The target is an S24 family peptidase from Helicobacter, possibly a single domain of it.

Target sequence: MTDRSLCLVSYKEREVKNGKIYAIRTNDGLFIKHCFIKDKSLELISANLNYEPLSYALNEVEIIGRIRGVMSPL

Starting antibody Fv, with VH and VL each numbered sequentially: VH: QVQLVQSGAEVKKPGSSVKVSCRASGGAFRNYELSWVRQAPGQGLEWMGGIILIFGKAHYAQKFQGRVTITADASTSTAYMELSSLRSEDTAVYYCARSPGFDPGDQGIMKFYLAYWGQGTLVTVSS VL: AIRMTQSPSSVSASVGDRVTITCRASQSISKALAWYQQKPGKAPKLLIYSASSLQSGVPSRFSGSGSGTDFTLTISSLQPEDFATYYCQQTFSSIQTFGPGTKVDIK

Nothing here was measured: all structures and outcomes are computed predictions.

## Variant 1

VH D106→Y + G108→R changed CDR-H3 residues that only grazed target Y51 and L30, respectively. The pair ranked higher than the starting design and became the incumbent. VH Y106 packed against target F31 and L54, while VH R108 remained marginal. Added aromatic packing may have helped, though neither substitution was tested alone.

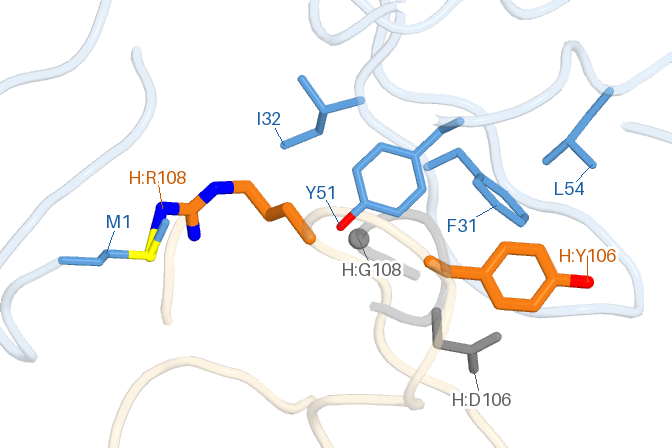
VH D106→Y + G108→R, with old side chains gray, new ones orange, and target residues, including F31, Y51 and L54, blue. Only one of the repeated predictions is pictured each time, with dashes for its possible hydrogen bonds; the text goes by what most predictions agree on, which may be fewer bonds.

## Variant 2

In VH I54→W + F112→Q, the CDR-H2 isoleucine had shared a backbone hydrogen bond with target C7, and the CDR-H3 phenylalanine had covered target R25, G29 and L30. The predicted effect was negative. VH W54 added packing, but VH Q112 offered only a hydrogen bond to target R25, which lost its bonds to the VL 91–93 backbone. Disruption around that arginine probably outweighed the gains.

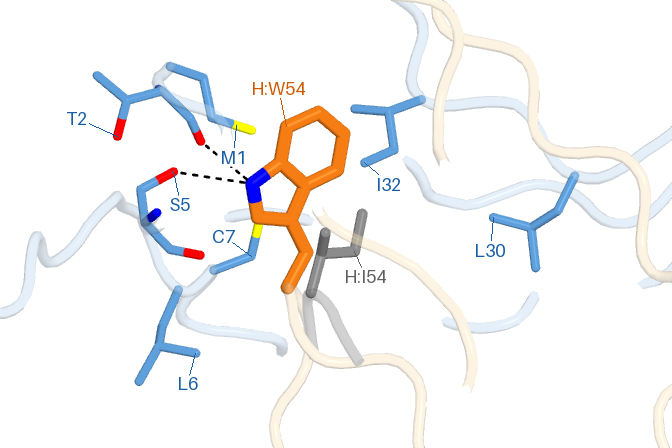
VH I54→W near target M1, C7 and I32.

## Variant 3

VH F112→N + VL K31→F replaced the same phenylalanine and a CDR-L1 lysine that brushed target N27. This variant underperformed in silico. Both new residues made little contact. Target R25 gained a salt bridge with VH E33 but again lost the VL backbone, suggesting that asparagine was too small and polar to support this region.

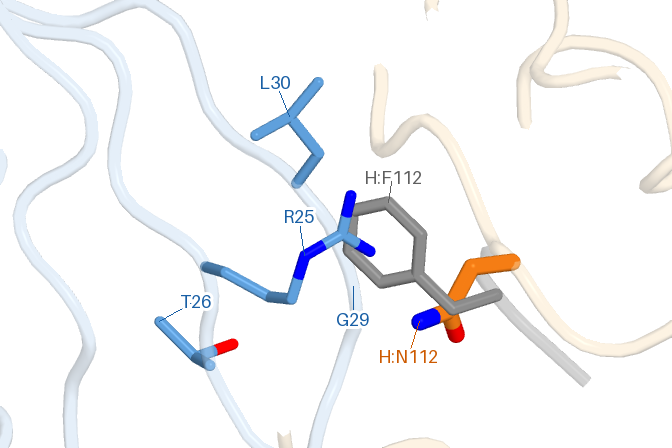
VH F112→N near target R25, G29 and L30.

## Variant 4

VH R30→S + F112→N removed that ring along with a CDR-H1 arginine lying against target D3 and R4. The calculation disfavored it. VH S30 hydrogen-bonded to the target D3 backbone, while VH N112 hardly reached the target. The VL bonds to target R25 vanished again, implicating the shared substitution.

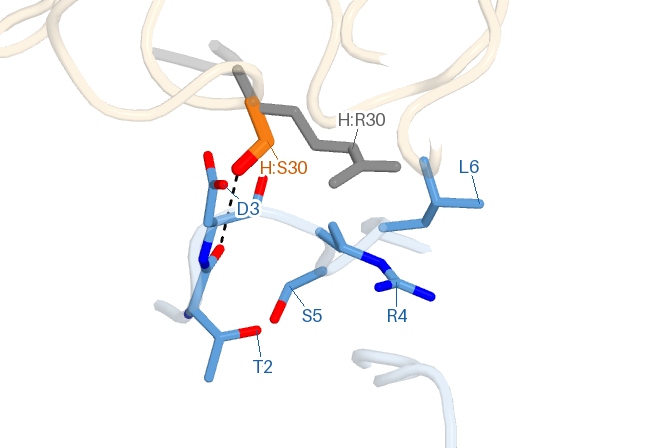
VH R30→S near target D3 and R4.

## Variant 5

VH F112→H alone changed the ring resting on target R25, G29 and L30. It was predicted to be neutral, and the incumbent stayed. Histidine kept that packing and hydrogen-bonded to target R25 and the L30 backbone, and the VL bonds survived. Filling this space apparently mattered more than adding polar contacts.

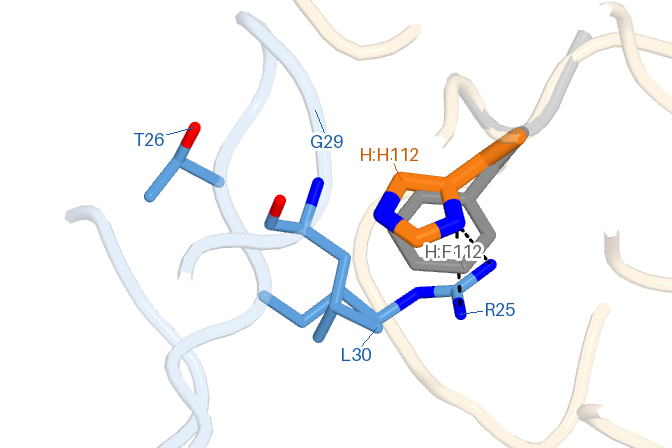
VH F112→H near target R25, G29 and L30.

## Variant 6

VH F55→W enlarged a CDR-H2 residue nestled among target C7, V9, A23, L30, I32 and I64. It ranked far lower. No reliable binding arrangement emerged, perhaps because the indole was too large for this hydrophobic pocket.

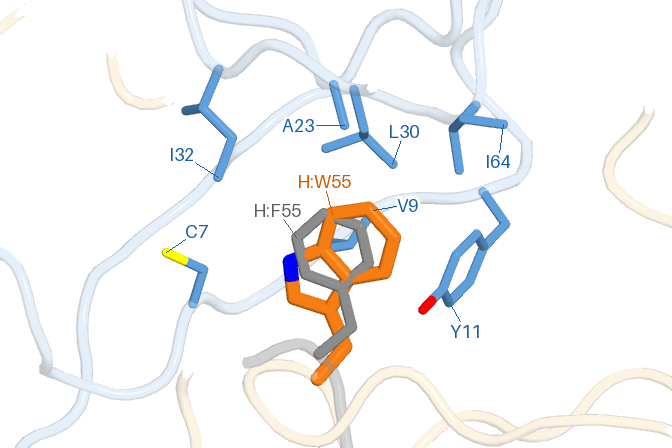
VH F55→W with target C7, V9, A23, L30 and I32.

## Variant 7

VL F92→M altered a CDR-L3 residue that packed against target E60 and bonded to target R25 through its backbone. Predicted to be beneficial, it was carried forward. Methionine kept the bond and packed on target N27, while VH K111 regained a hydrogen bond to the target D28 backbone. A flexible side chain may have fitted this polar loop better than a rigid ring.

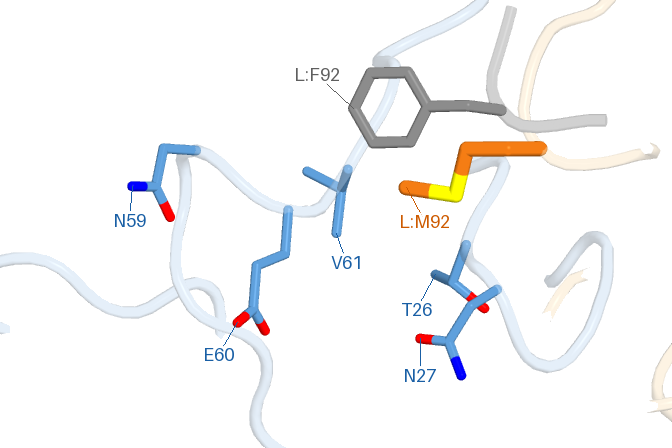
VL F92→M near target T26, N27 and E60.

## Variant 8

VH I52→N + I54→T made CDR-H2 more polar, at residues that had skimmed target L30 and bonded to the target C7 backbone, respectively. The predicted effect was strongly negative. VH T54 kept the bond, VH N52 had no stable contact, and VL S94 lost its backbone bond to target E62. Polar groups may be costly beside the hydrophobic pocket.

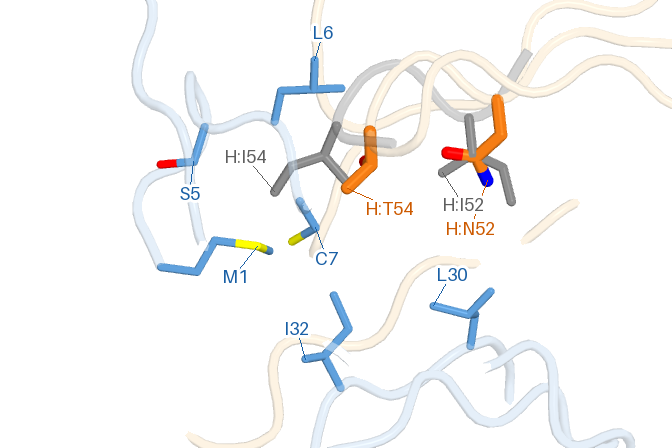
VH I52→N + I54→T near target C7, L30 and I32.

## Variant 9

In VH R30→N + M110→G, the arginine had lain along target D3, R4 and L6, and the methionine had paired backbones with target L30. The variant ranked lower. VH N30 bonded to the target's N-terminal backbone and VH G110 kept the pairing, but VH Q107 lost target K33 and L54. Glycine may have loosened CDR-H3.

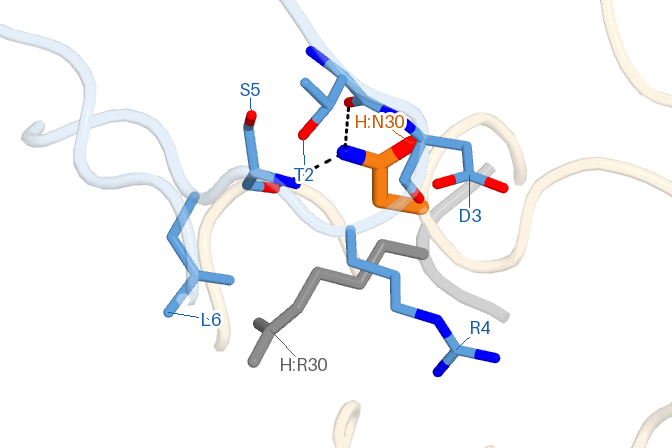
VH R30→N near target T2, D3 and S5.

## Variant 10

VH R108→G + VL T91→S trimmed an arginine at the fringe of target L30 and a threonine whose backbone bonded to target R25. The calculation strongly disfavored the pair. Both contacts persisted, and VH Q107 replaced VH Y106 against target Y51. Such small shifts did not explain the drop.

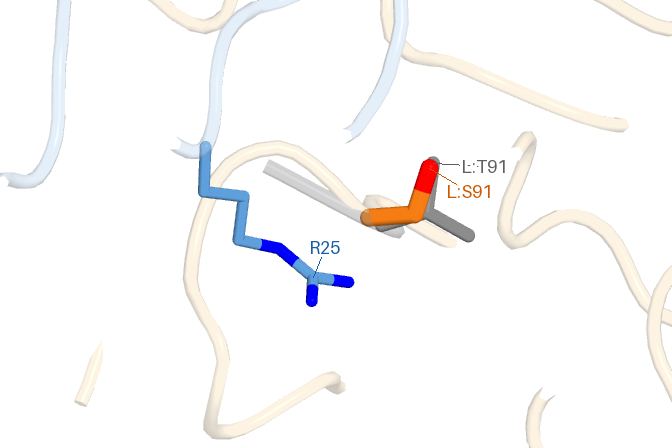
VL T91→S beside target R25.

## Variant 11

VH F55→N + Q107→H replaced the pocket-filling phenylalanine and a glutamine hydrogen-bonded to target K33 and the E52 backbone. It underperformed badly in silico. The binder shifted: VH N55 lay against target Y11 and I64, VH H107 made only glancing contacts, and VH I54 lost its bond to target C7. Vacating the pocket was a plausible cause, though not isolated.

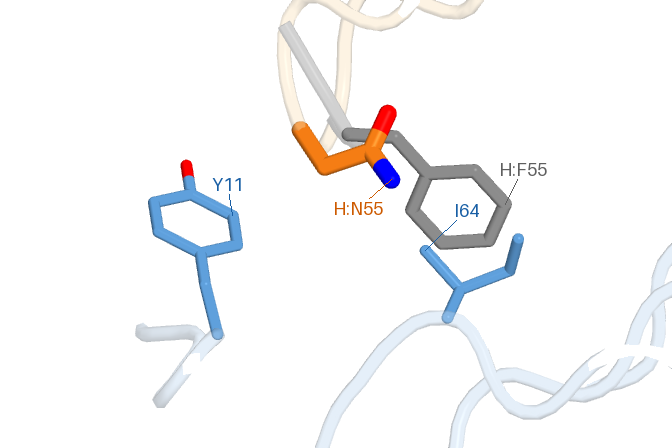
VH F55→N near target Y11 and I64, with the old binder overlaid on the new pose.

## Variant 12

VH Y106→I + VL S30→T changed the tyrosine packed on target Y51 and a serine hydrogen-bonded to target N27. The combination was predicted to be deleterious. VL T30 kept its bond and also reached target E60, whereas VH I106 left target Y51. Lost aromatic packing seemed the likelier cause.

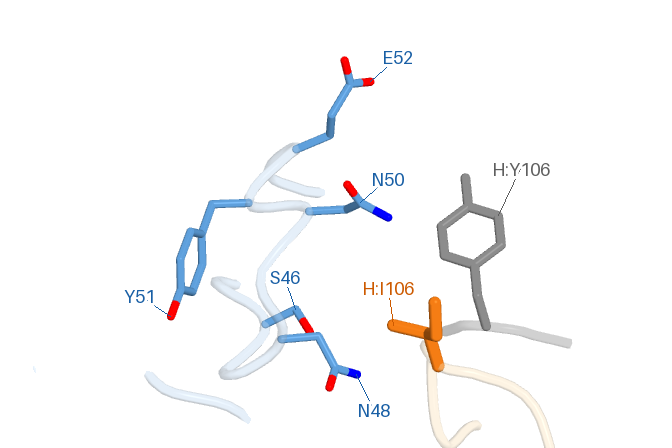
VH Y106→I near target S46 and Y51.

## Variant 13

VL T91→Y placed a ring at a position whose backbone bonded to target R25. It ranked below the incumbent. The bond remained and the ring gained no target contact, so the interface offered no clear explanation.

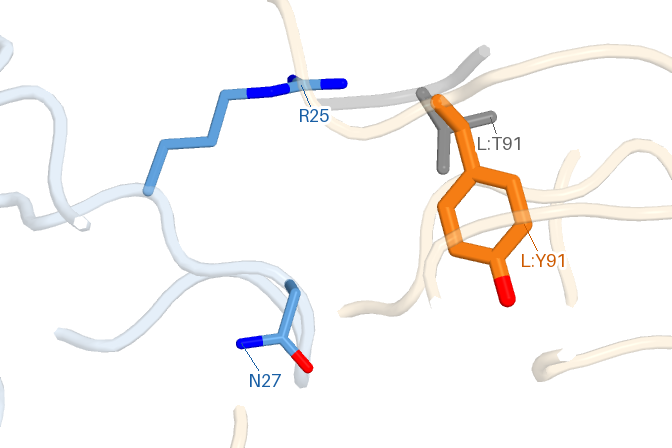
VL T91→Y near target R25 and N27.

## Variant 14

VH F112→L + VL T91→Y combined that tyrosine with a change to the residue covering target R25, G29 and L30. The calculation favored the pair, which became the incumbent. Leucine preserved the packing, VH E33 formed a salt bridge with target R25, and VH I52 packed on target L30. Since the tyrosine alone had ranked lower, leucine made the difference in this background, perhaps by leaving room for the new ring.

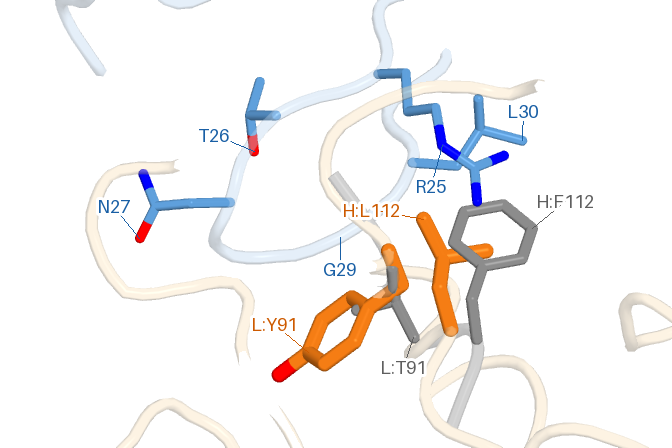
VH F112→L + VL T91→Y near target R25, G29 and L30.

## Variant 15

VH R30→N + VL S30→T revisited the residues contacting target D3, R4 and L6, and target N27, respectively. The ranking was essentially unchanged, and neither was kept. VH N30 bonded to the backbone of target T2, D3 and S5, while VL T30 added packing on target E60. This tolerance suggested that their partner substitutions had caused the losses in variants 9 and 12.

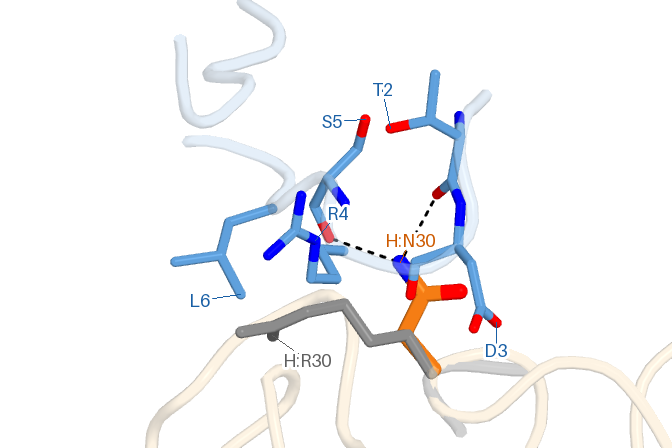
VH R30→N near target T2, D3 and S5.

## Variant 16

VH Y106→L + M110→V changed residues packed on target Y51 and L30, respectively. The predicted effect was negative. VH V110 retained both packing and backbone pairing, but VH L106 scarcely reached target Y51. As with isoleucine, an aliphatic side chain seemed a poor stand-in for tyrosine, although valine may have contributed.

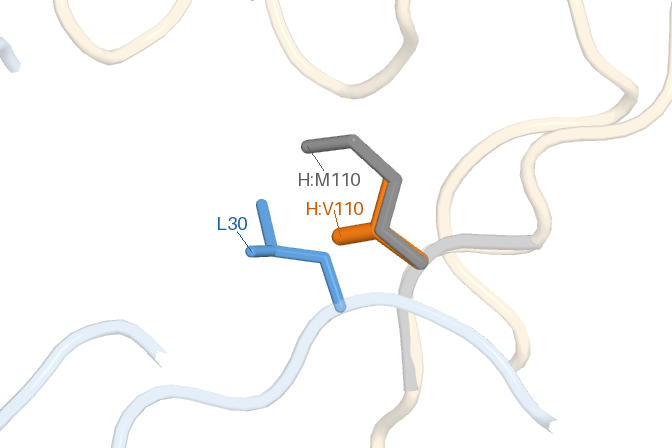
VH M110→V beside target L30.

## Variant 17

VH I54→V + F55→L shrank the residue bonded to target C7 and its neighbor in the pocket. The pair ranked level with the incumbent and was not adopted. VH V54 kept the backbone bond, and VH L55 packed on target C7, V9, A23 and I64, with a backbone bond to Y11. The pocket apparently accepted a nonaromatic hydrophobe.

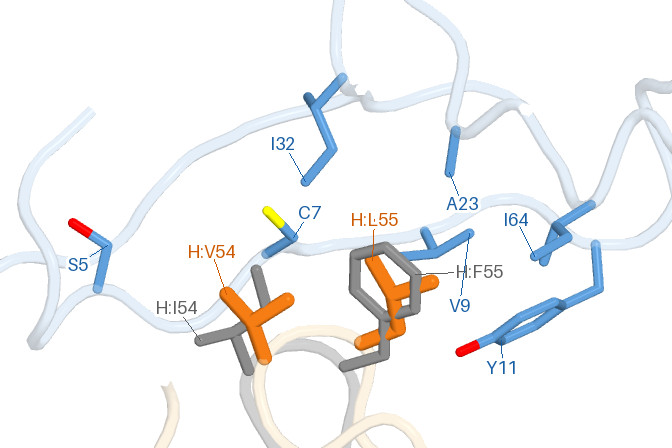
VH I54→V + F55→L near target C7, V9, A23 and I64.

## Variant 18

VH I54→F + L112→W enlarged the residues bonded to target C7 and packed on target R25, G29 and L30. The variant underperformed in silico. Both rings packed against the target, but the backbone bond to C7 disappeared, as did the salt bridge between VH E33 and target R25. Extra bulk probably displaced these interactions.

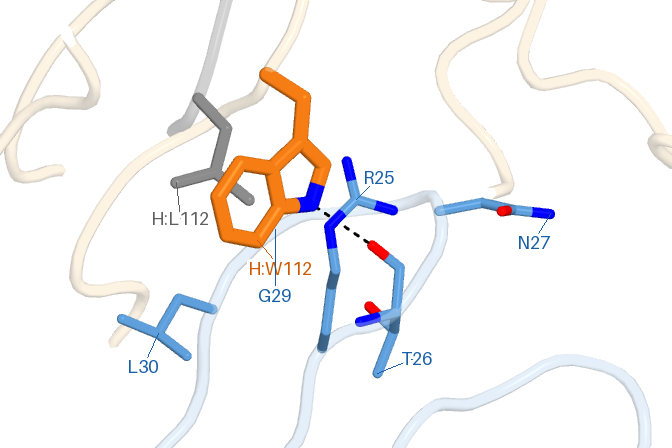
VH L112→W near target R25, T26, G29 and L30.

## Final design

Variant 14 was the overall best, carrying VH D106→Y + G108→R + F112→L and VL T91→Y + F92→M. It ranked far above the start, with moderate confidence in its predicted interface.

Final sequence: VH: QVQLVQSGAEVKKPGSSVKVSCRASGGAFRNYELSWVRQAPGQGLEWMGGIILIFGKAHYAQKFQGRVTITADASTSTAYMELSSLRSEDTAVYYCARSPGFDPGYQRIMKLYLAYWGQGTLVTVSS VL: AIRMTQSPSSVSASVGDRVTITCRASQSISKALAWYQQKPGKAPKLLIYSASSLQSGVPSRFSGSGSGTDFTLTISSLQPEDFATYYCQQYMSSIQTFGPGTKVDIK

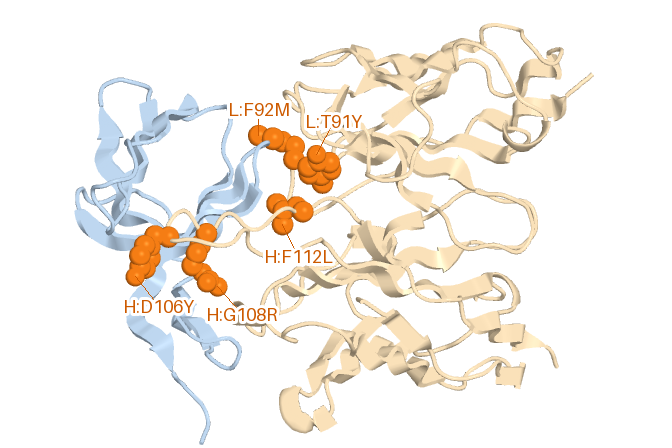
The final complex, with the target pale blue, the binder pale orange and side chains that differ from the start as orange spheres.

The predictions favored phenylalanine or leucine at VH 55, filling the pocket around target C7, V9 and A23, with aliphatic residues at VH 52 and 54. Backbone pairing of VH 54 with target C7 and VH 110 with target L30 anchored the loops. Target R25 was best served by the VH E33 salt bridge, CDR-L3 backbone bonds and a medium-sized hydrophobe at VH 112. Tyrosine was favored at VH 106, against target Y51, and flexible methionine at VL 92, near target N27. VL Y91 was favored only alongside VH L112.

The calculations argued against tryptophan at VH 55. With less certainty, because these came in pairs, they also disfavored asparagine at VH 52, 55 or 112, glutamine or tryptophan at VH 112, aromatics at VH 54, and glycine at VH 108 or 110.